# Nanobody variants against a DUF4054 domain-containing protein

The target was a DUF4054 domain-containing protein from Enterobacterales.

Target sequence: MPKNQSLPAVSDFRREFPQFADPAKYPEAQIQFRLNLADELLTENVTGKKLFPYFAGLFVAHYMTLWAADSRAMLAGGPGGSTNGVQSSSPLTR

Starting nanobody, numbered sequentially along the chain: QLQLVESGGGLVQAGGSLRLSCTASGSSDAMGWFRQGPGKEREFVASIKVSGGFTWYADSVKGRFTISRDNAKNTLYLQMNSLKSEDTAVYYCAAMNFSPTREMTAHWGKGTRVTVSS

In silico complex, binder last:
Amino acid sequence: MPKNQSLPAVSDFRREFPQFADPAKYPEAQIQFRLNLADELLTENVTGKKLFPYFAGLFVAHYMTLWAADSRAMLAGGPGGSTNGVQSSSPLTR
Amino acid sequence: QLQLVESGGGLVQAGGSLRLSCTASGSSDAMGWFRQGPGKEREFVASIKVSGGFTWYADSVKGRFTISRDNAKNTLYLQMNSLKSEDTAVYYCAAMNFSPTREMTAHWGKGTRVTVSS
Repeated sequence: MPKNQSLPAVSDFRREFPQFADPAKYPEAQIQFRLNLADELLTENVTGKKLFPYFAGLFVAHYMTLWAADSRAMLAGGPGGSTNGVQSSSPLTR
Repeated sequence: QLQLVESGGGLVQAGGSLRLSCTASGSSDAMGWFRQGPGKEREFVASIKVSGGFTWYADSVKGRFTISRDNAKNTLYLQMNSLKSEDTAVYYCAAMNFSPTREMTAHWGKGTRVTVSS
């Protein structure tokens, strides 16, 4: 259960940040993991209840962008990537 | 202490353009624009990830507003085109620092007023 009542669901996040709408490119598990982190590291007391979903969304967008860059680097085998695997964690692999 | 100073607000006719600036005294992970219209609560407008330059926009401004940043000057810009009366608001610059282990911090400017007349 989220500590912050206004924490977005994955579907709410994709609606507000449509750059992340494609689940093949941005898997639900990766977004959910970062929503759980946002729930731990942000509070409605600091942001106010009205803006909390936007700050949580921006938190998730920030780390999903980093995750996607690592994933592209891993698939291409270039700098900052791994030739044999995943750079970022997933709830299913950990 | 991170300080944010907005400028560039003013009176402009509908359909016109205006460019807002926000100079930051230090670095952050993301910067953004929020606004508060008369009798309304503060709302999200646009944000940019400082590293990589990825941008996000509220639906109400997409295609009309462009967020950008000059990294050398620590200055955030909002180019506002095709302005409408509903864009009338005090525009606030925000800087956000994210951490995977520590609570997020946010800093706000004092705001700059934009009035769009018909």

All structures here were predicted, and every gain or loss in binding was computed from them rather than measured.

## Round 1: phenylalanine 98 to tyrosine

The binder's Phe98 sat among target residues Leu58, Phe59, His62 and Tyr63. With tyrosine there, the modelled interface deteriorated sharply, and the starting design remained the incumbent, or best so far. No reliable binding arrangement emerged. This largely nonpolar pocket may have lacked room or a partner for the added hydroxyl.

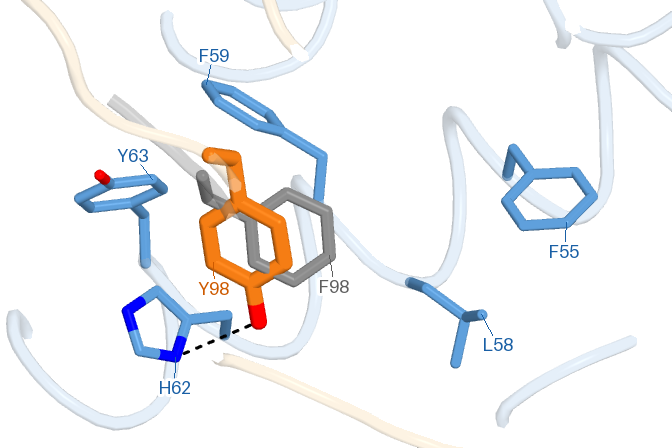
Phenylalanine 98 (gray) to tyrosine (orange), with target Phe55, Leu58, Phe59, His62 and Tyr63 in blue. Only one of the repeated predictions is pictured each time, with dashes for its possible hydrogen bonds; the text goes by what most predictions agree on, which may be fewer bonds.

## Round 2: aspartate 29 to tyrosine

Binder Asp29 only grazed the target's His62. Tyrosine was expected to hurt badly and was dropped. The variant could not be placed with confidence, leaving open whether added bulk or lost charge was responsible.

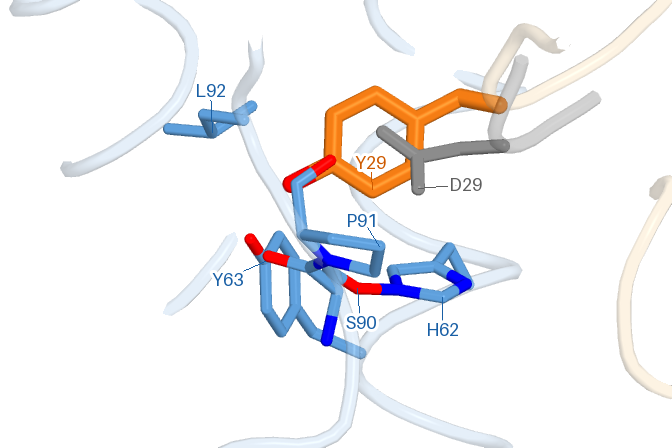
Aspartate 29 to tyrosine, with target His62, Tyr63, Ser90, Pro91 and Leu92.

## Round 3: serine 47 to isoleucine

The binder's Ser47 rested against target Leu58. Isoleucine left the modelled interface about the same, so serine stayed. The larger side chain reached target Tyr54 as well as Leu58, but the extra nonpolar contact apparently added little.

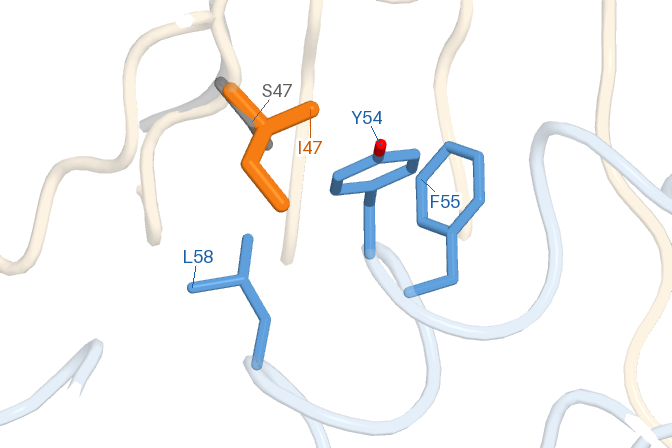
Serine 47 to isoleucine near target Tyr54, Phe55 and Leu58, with the old binder overlaid on the new pose.

## Round 4: threonine 101 to arginine

Binder Thr101 brushed the target's Leu41. The change to arginine was expected to hurt, and the incumbent stood. The variant's position on the target was uncertain, though a long, charged side chain would plausibly be a poor neighbour for leucine.

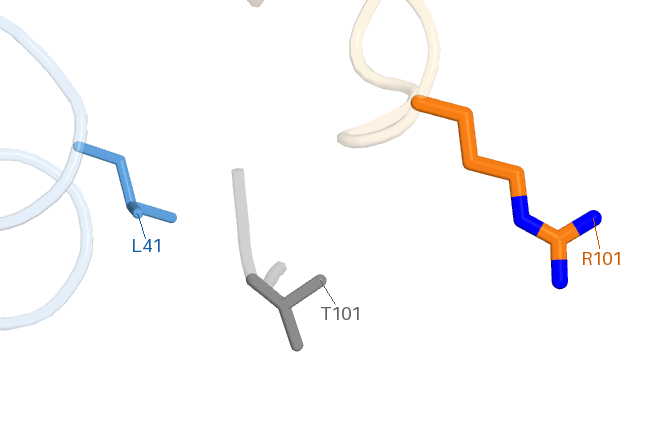
Threonine 101 to arginine near target Leu41, with the variant overlaid on the earlier pose.

## Round 5: lysine 49 to leucine

The binder's Lys49 lay against target His62 and hydrogen-bonded to it. With leucine, the modelled interface improved, and this variant became the incumbent. Leu49 gave up the hydrogen bond but touched both Ala61 and His62 on the target helix. A nonpolar side chain probably suited this surface better than a charge, which is costly to shield from water.

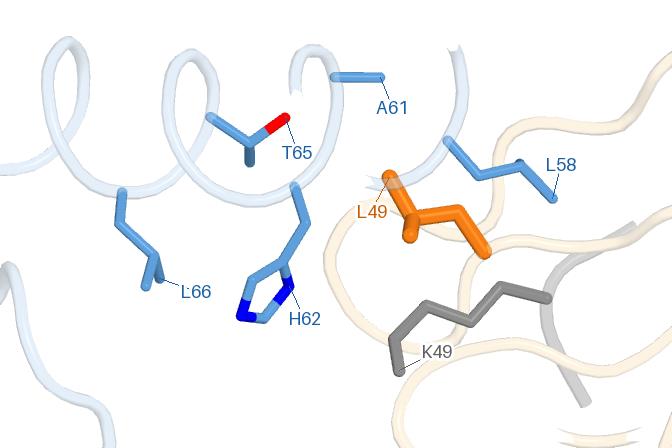
Lysine 49 to leucine, with target Leu58, Ala61, His62, Thr65 and Leu66.

## Round 6: glutamate 103 to aspartate

Binder Glu103 leaned on target Leu41. Shortening it to aspartate made the modelled interface deteriorate, so glutamate was kept. Asp103 had no lasting contact, and although binder Thr105 gained one with target Val46, the backbone hydrogen bond between binder Met104 and target Leu41 disappeared. Since the charge was unchanged, reach seemed to matter, perhaps for positioning this binder loop.

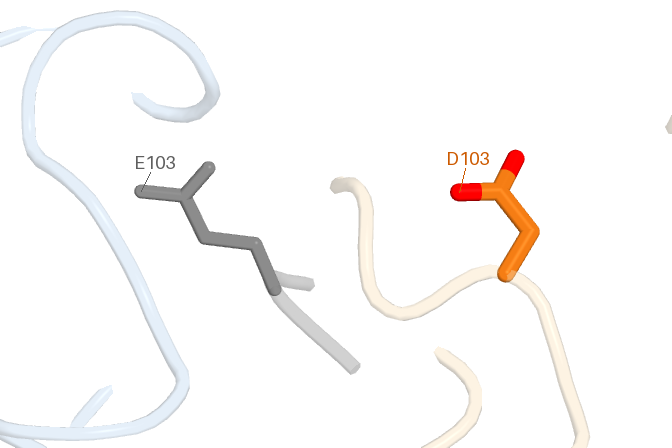
Glutamate 103 to aspartate, with the old binder overlaid on the new pose.

## Round 7: alanine 106 to glycine

The binder's Ala106 packed against target Phe55. Glycine was expected to hurt severely and was not carried forward. That contact vanished, along with binder Met96's contact with target Leu42 and binder Met104's backbone bond to target Leu41, while binder Phe54 newly touched target Phe20. Removing the methyl group may have both left a gap and loosened the loop.

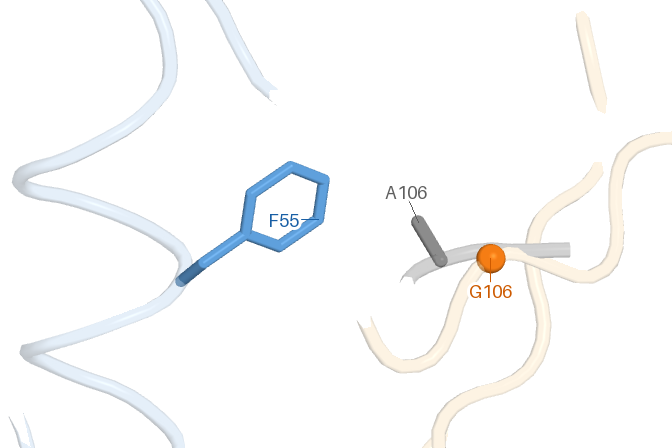
Alanine 106 to glycine, beside target Phe55.

## Round 8: proline 100 to aspartate

Binder Pro100 lightly touched target Leu37, Leu41 and Tyr63. The modelled interface deteriorated with aspartate, and proline stayed. Asp100 found no steady partner, and the binder again lost Met96's contact with target Leu42 and Met104's backbone bond to target Leu41. Proline's rigidity may have supported the loop, and a charge was probably unwelcome near the leucines.

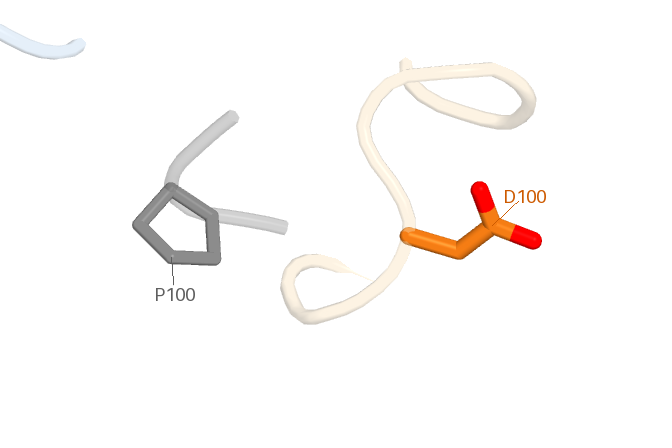
Proline 100 to aspartate, with the old binder overlaid on the new pose.

## Round 9: phenylalanine 98 to glutamine

In the incumbent, Phe98 still nestled among target Leu58, Phe59, His62 and Tyr63. Glutamine brought a steep deterioration in the modelled interface and was rejected. As with tyrosine, no trustworthy complex was predicted. Both replacements added polarity, suggesting that the pocket favored a plain hydrophobic ring.

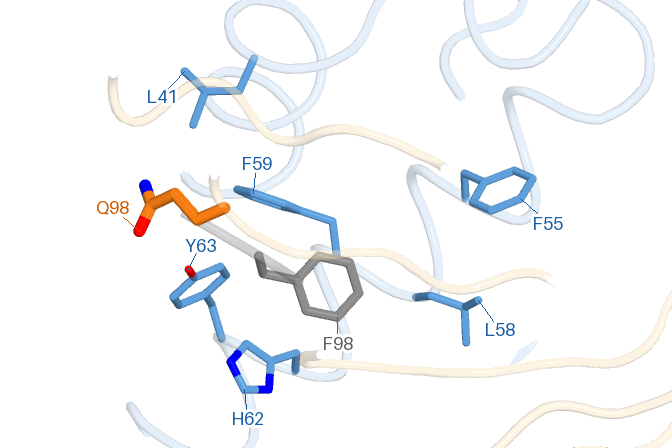
Phenylalanine 98 to glutamine, with target Leu41, Phe55, Leu58, Phe59, His62 and Tyr63.

## Round 10: serine 51 to isoleucine

The binder's Ser51 hydrogen-bonded to target His62. Isoleucine was expected to help, and it joined Leu49 in the incumbent. Ile51 spread across target His62, Thr65 and Leu66, while binder Pro100 settled against target Tyr63. As at position 49, covering more of the helix appeared to outweigh a hydrogen bond.

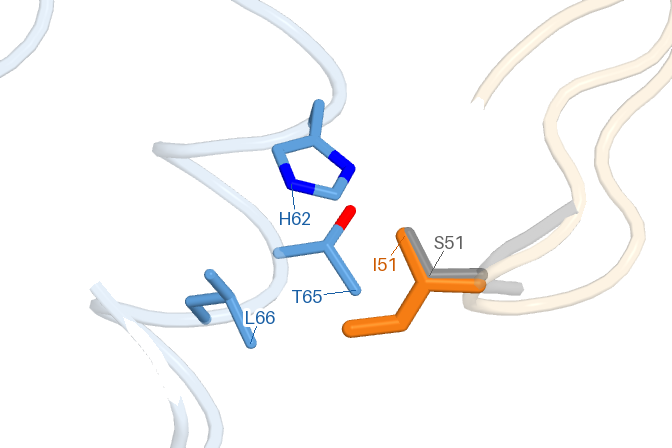
Serine 51 to isoleucine, with target His62, Thr65 and Leu66.

## Round 11: isoleucine 51 to methionine

Binder Ile51 covered target His62, Thr65 and Leu66. Changing it to methionine was expected to make little difference, and isoleucine was retained. Met51 touched the same residues, so this patch seemed to accept either a branched or a flexible hydrophobic side chain.

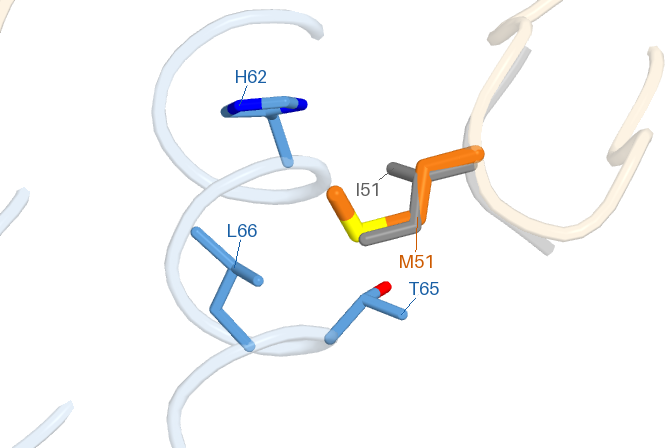
Isoleucine 51 to methionine, with target His62, Thr65 and Leu66.

## Round 12: tryptophan 56 to lysine

The incumbent's Trp56 only skimmed target Glu16 and Phe17. With lysine, the modelled interface held roughly level, and tryptophan stayed. Lys56 lay against target Glu16, Phe17 and Tyr54, forming a salt bridge with Glu16 and a hydrogen bond to its backbone. These gains may merely have offset the lost ring and the cost of drawing charges out of water.

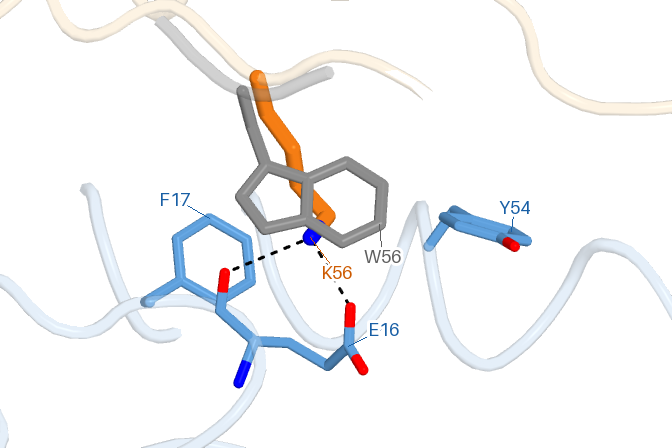
Tryptophan 56 to lysine, with target Glu16, Phe17 and Tyr54.

## Round 13: methionine 104 to phenylalanine

Binder Met104 contacted target Leu41, Leu42 and Phe59 and shared a backbone hydrogen bond with Leu41. Phenylalanine was expected neither to help nor to hurt appreciably, so the incumbent stood. Phe104 kept the bond and touched target Leu42 and Phe55, while binder Ile51 lost target His62 and binder Met96 lost Leu42. One hydrophobic arrangement had apparently been traded for a comparable one.

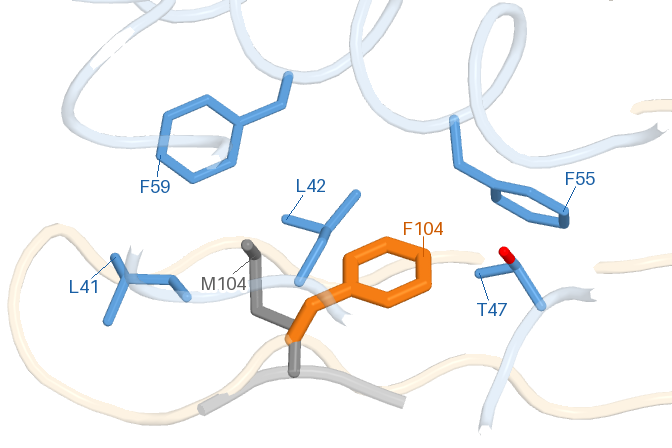
Methionine 104 to phenylalanine, with target Leu41, Leu42, Thr47, Phe55 and Phe59.

## Round 14: glycine 52 to serine

The binder's Gly52 had no consistent contact with the target. Serine improved the modelled interface and was carried forward with Leu49 and Ile51. Ser52 made only a glancing contact with target Thr65, too little to explain the gain. Replacing a flexible glycine may have steadied the loop.

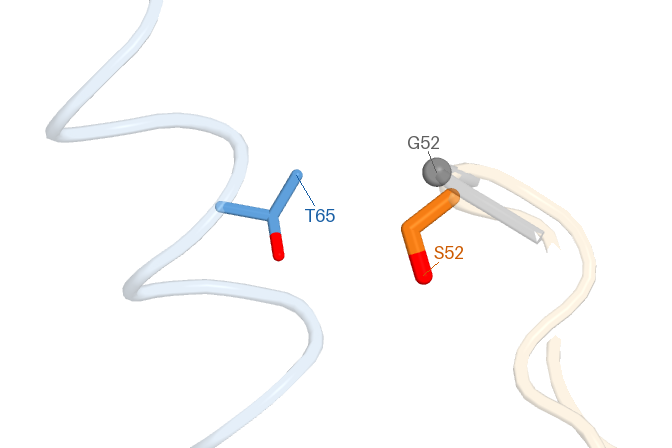
Glycine 52 to serine, beside target Thr65.

## Round 15: leucine 49 to lysine

Binder Leu49 sat against target Ala61 and His62. When lysine was restored, the modelled interface deteriorated greatly, so leucine remained. Lys49 touched His62 and regained its hydrogen bond, but binder Ala30 lost target Leu58, and binder Ile51 lost target His62 and Thr65. Accommodating the lysine seemed to disturb the neighbouring packing.

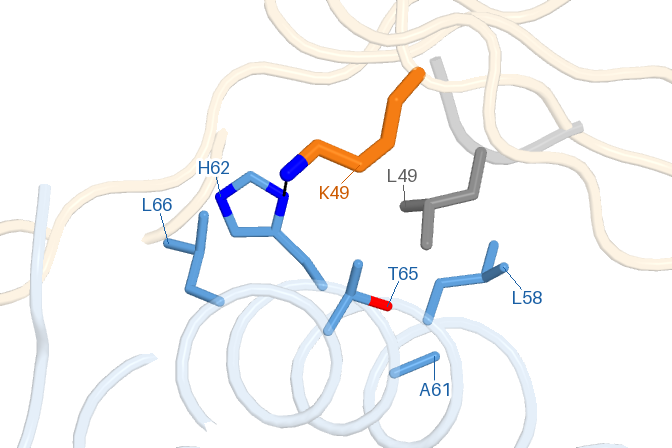
Leucine 49 to lysine, with target Leu58, Ala61, His62, Thr65 and Leu66.

## Round 16: aspartate 29 to phenylalanine

In this incumbent, Asp29 rested on target His62. Phenylalanine was expected to hurt a great deal and was discarded. Phe29 reached target Phe59 and His62, and binder Met96 gained target Leu58, but binder Ile51 came away from target His62, Thr65 and Leu66. A bulky ring here may have shifted the binder, which would also fit the tyrosine result.

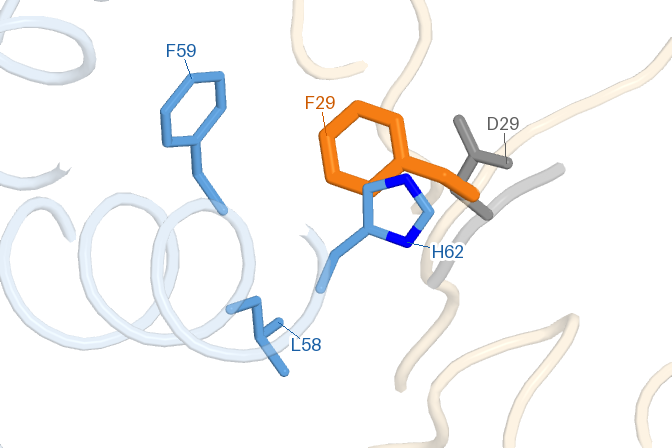
Aspartate 29 to phenylalanine, with target Leu58, Phe59 and His62.

## Round 17: tryptophan 56 to valine

The binder's Trp56 now lay against target Phe17, Gln19 and Leu58 and hydrogen-bonded to Gln19. The modelled interface deteriorated with valine, and tryptophan was kept. Val56 retained only target Phe17, which binder Phe54 also picked up. Unlike tryptophan or lysine, valine offered neither long reach nor a side-chain hydrogen bond, which probably accounted for the loss.

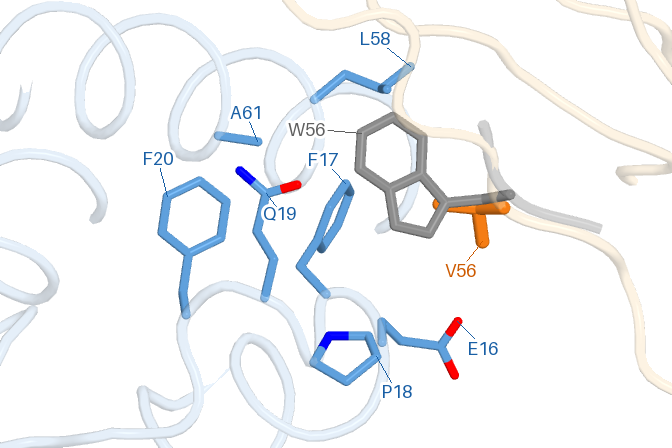
Tryptophan 56 to valine, with target Glu16, Phe17, Pro18, Gln19, Phe20, Leu58 and Ala61.

## The resulting design and what the target favored

The best design combined three changes: lysine 49 to leucine, serine 51 to isoleucine and glycine 52 to serine. Its modelled interface was greatly improved over the start and was predicted with confidence.

Final sequence: QLQLVESGGGLVQAGGSLRLSCTASGSSDAMGWFRQGPGKEREFVASILVISGFTWYADSVKGRFTISRDNAKNTLYLQMNSLKSEDTAVYYCAAMNFSPTREMTAHWGKGTRVTVSS

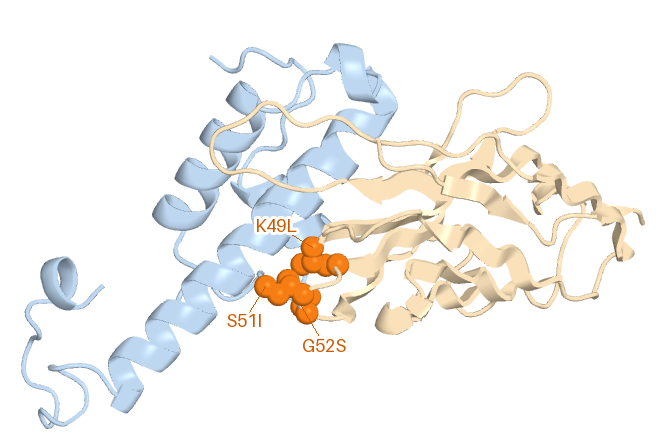
The whole final complex, with the target pale blue, the binder pale orange and the side chains that differ from the start as orange spheres.

The predictions favored hydrophobic coverage of the target's helical surface from Leu51 to Leu66. At its centre, binder Phe98 tolerated neither polar replacement, and binder Ala106 needed its methyl group, which faced target Phe55. Binder Phe34 and Trp108 also covered target Leu51 and Phe55, although neither was varied. Around target His62, leucine at binder position 49 and isoleucine or methionine at 51 were preferred to the original hydrogen-bonding residues. Serine was preferred to glycine at 52, for less certain reasons.

The predictions also favored preserving the binder loop that ran past target Leu41. Pro100, Glu103 and Ala106 appeared to support its backbone hydrogen bond from position 104, where methionine and phenylalanine served about equally. Near target Phe17, binder position 56 did best with a long side chain able to hydrogen-bond, either tryptophan or lysine.

The binder changes to avoid, according to these predictions, were added polarity at 98, lysine at 49, aromatic rings at 29, aspartate at 100, arginine at 101, and trimming positions 56, 103 or 106 to valine, aspartate or glycine respectively. New contacts alone did not ensure a better modelled interface, particularly when they came at the expense of existing packing.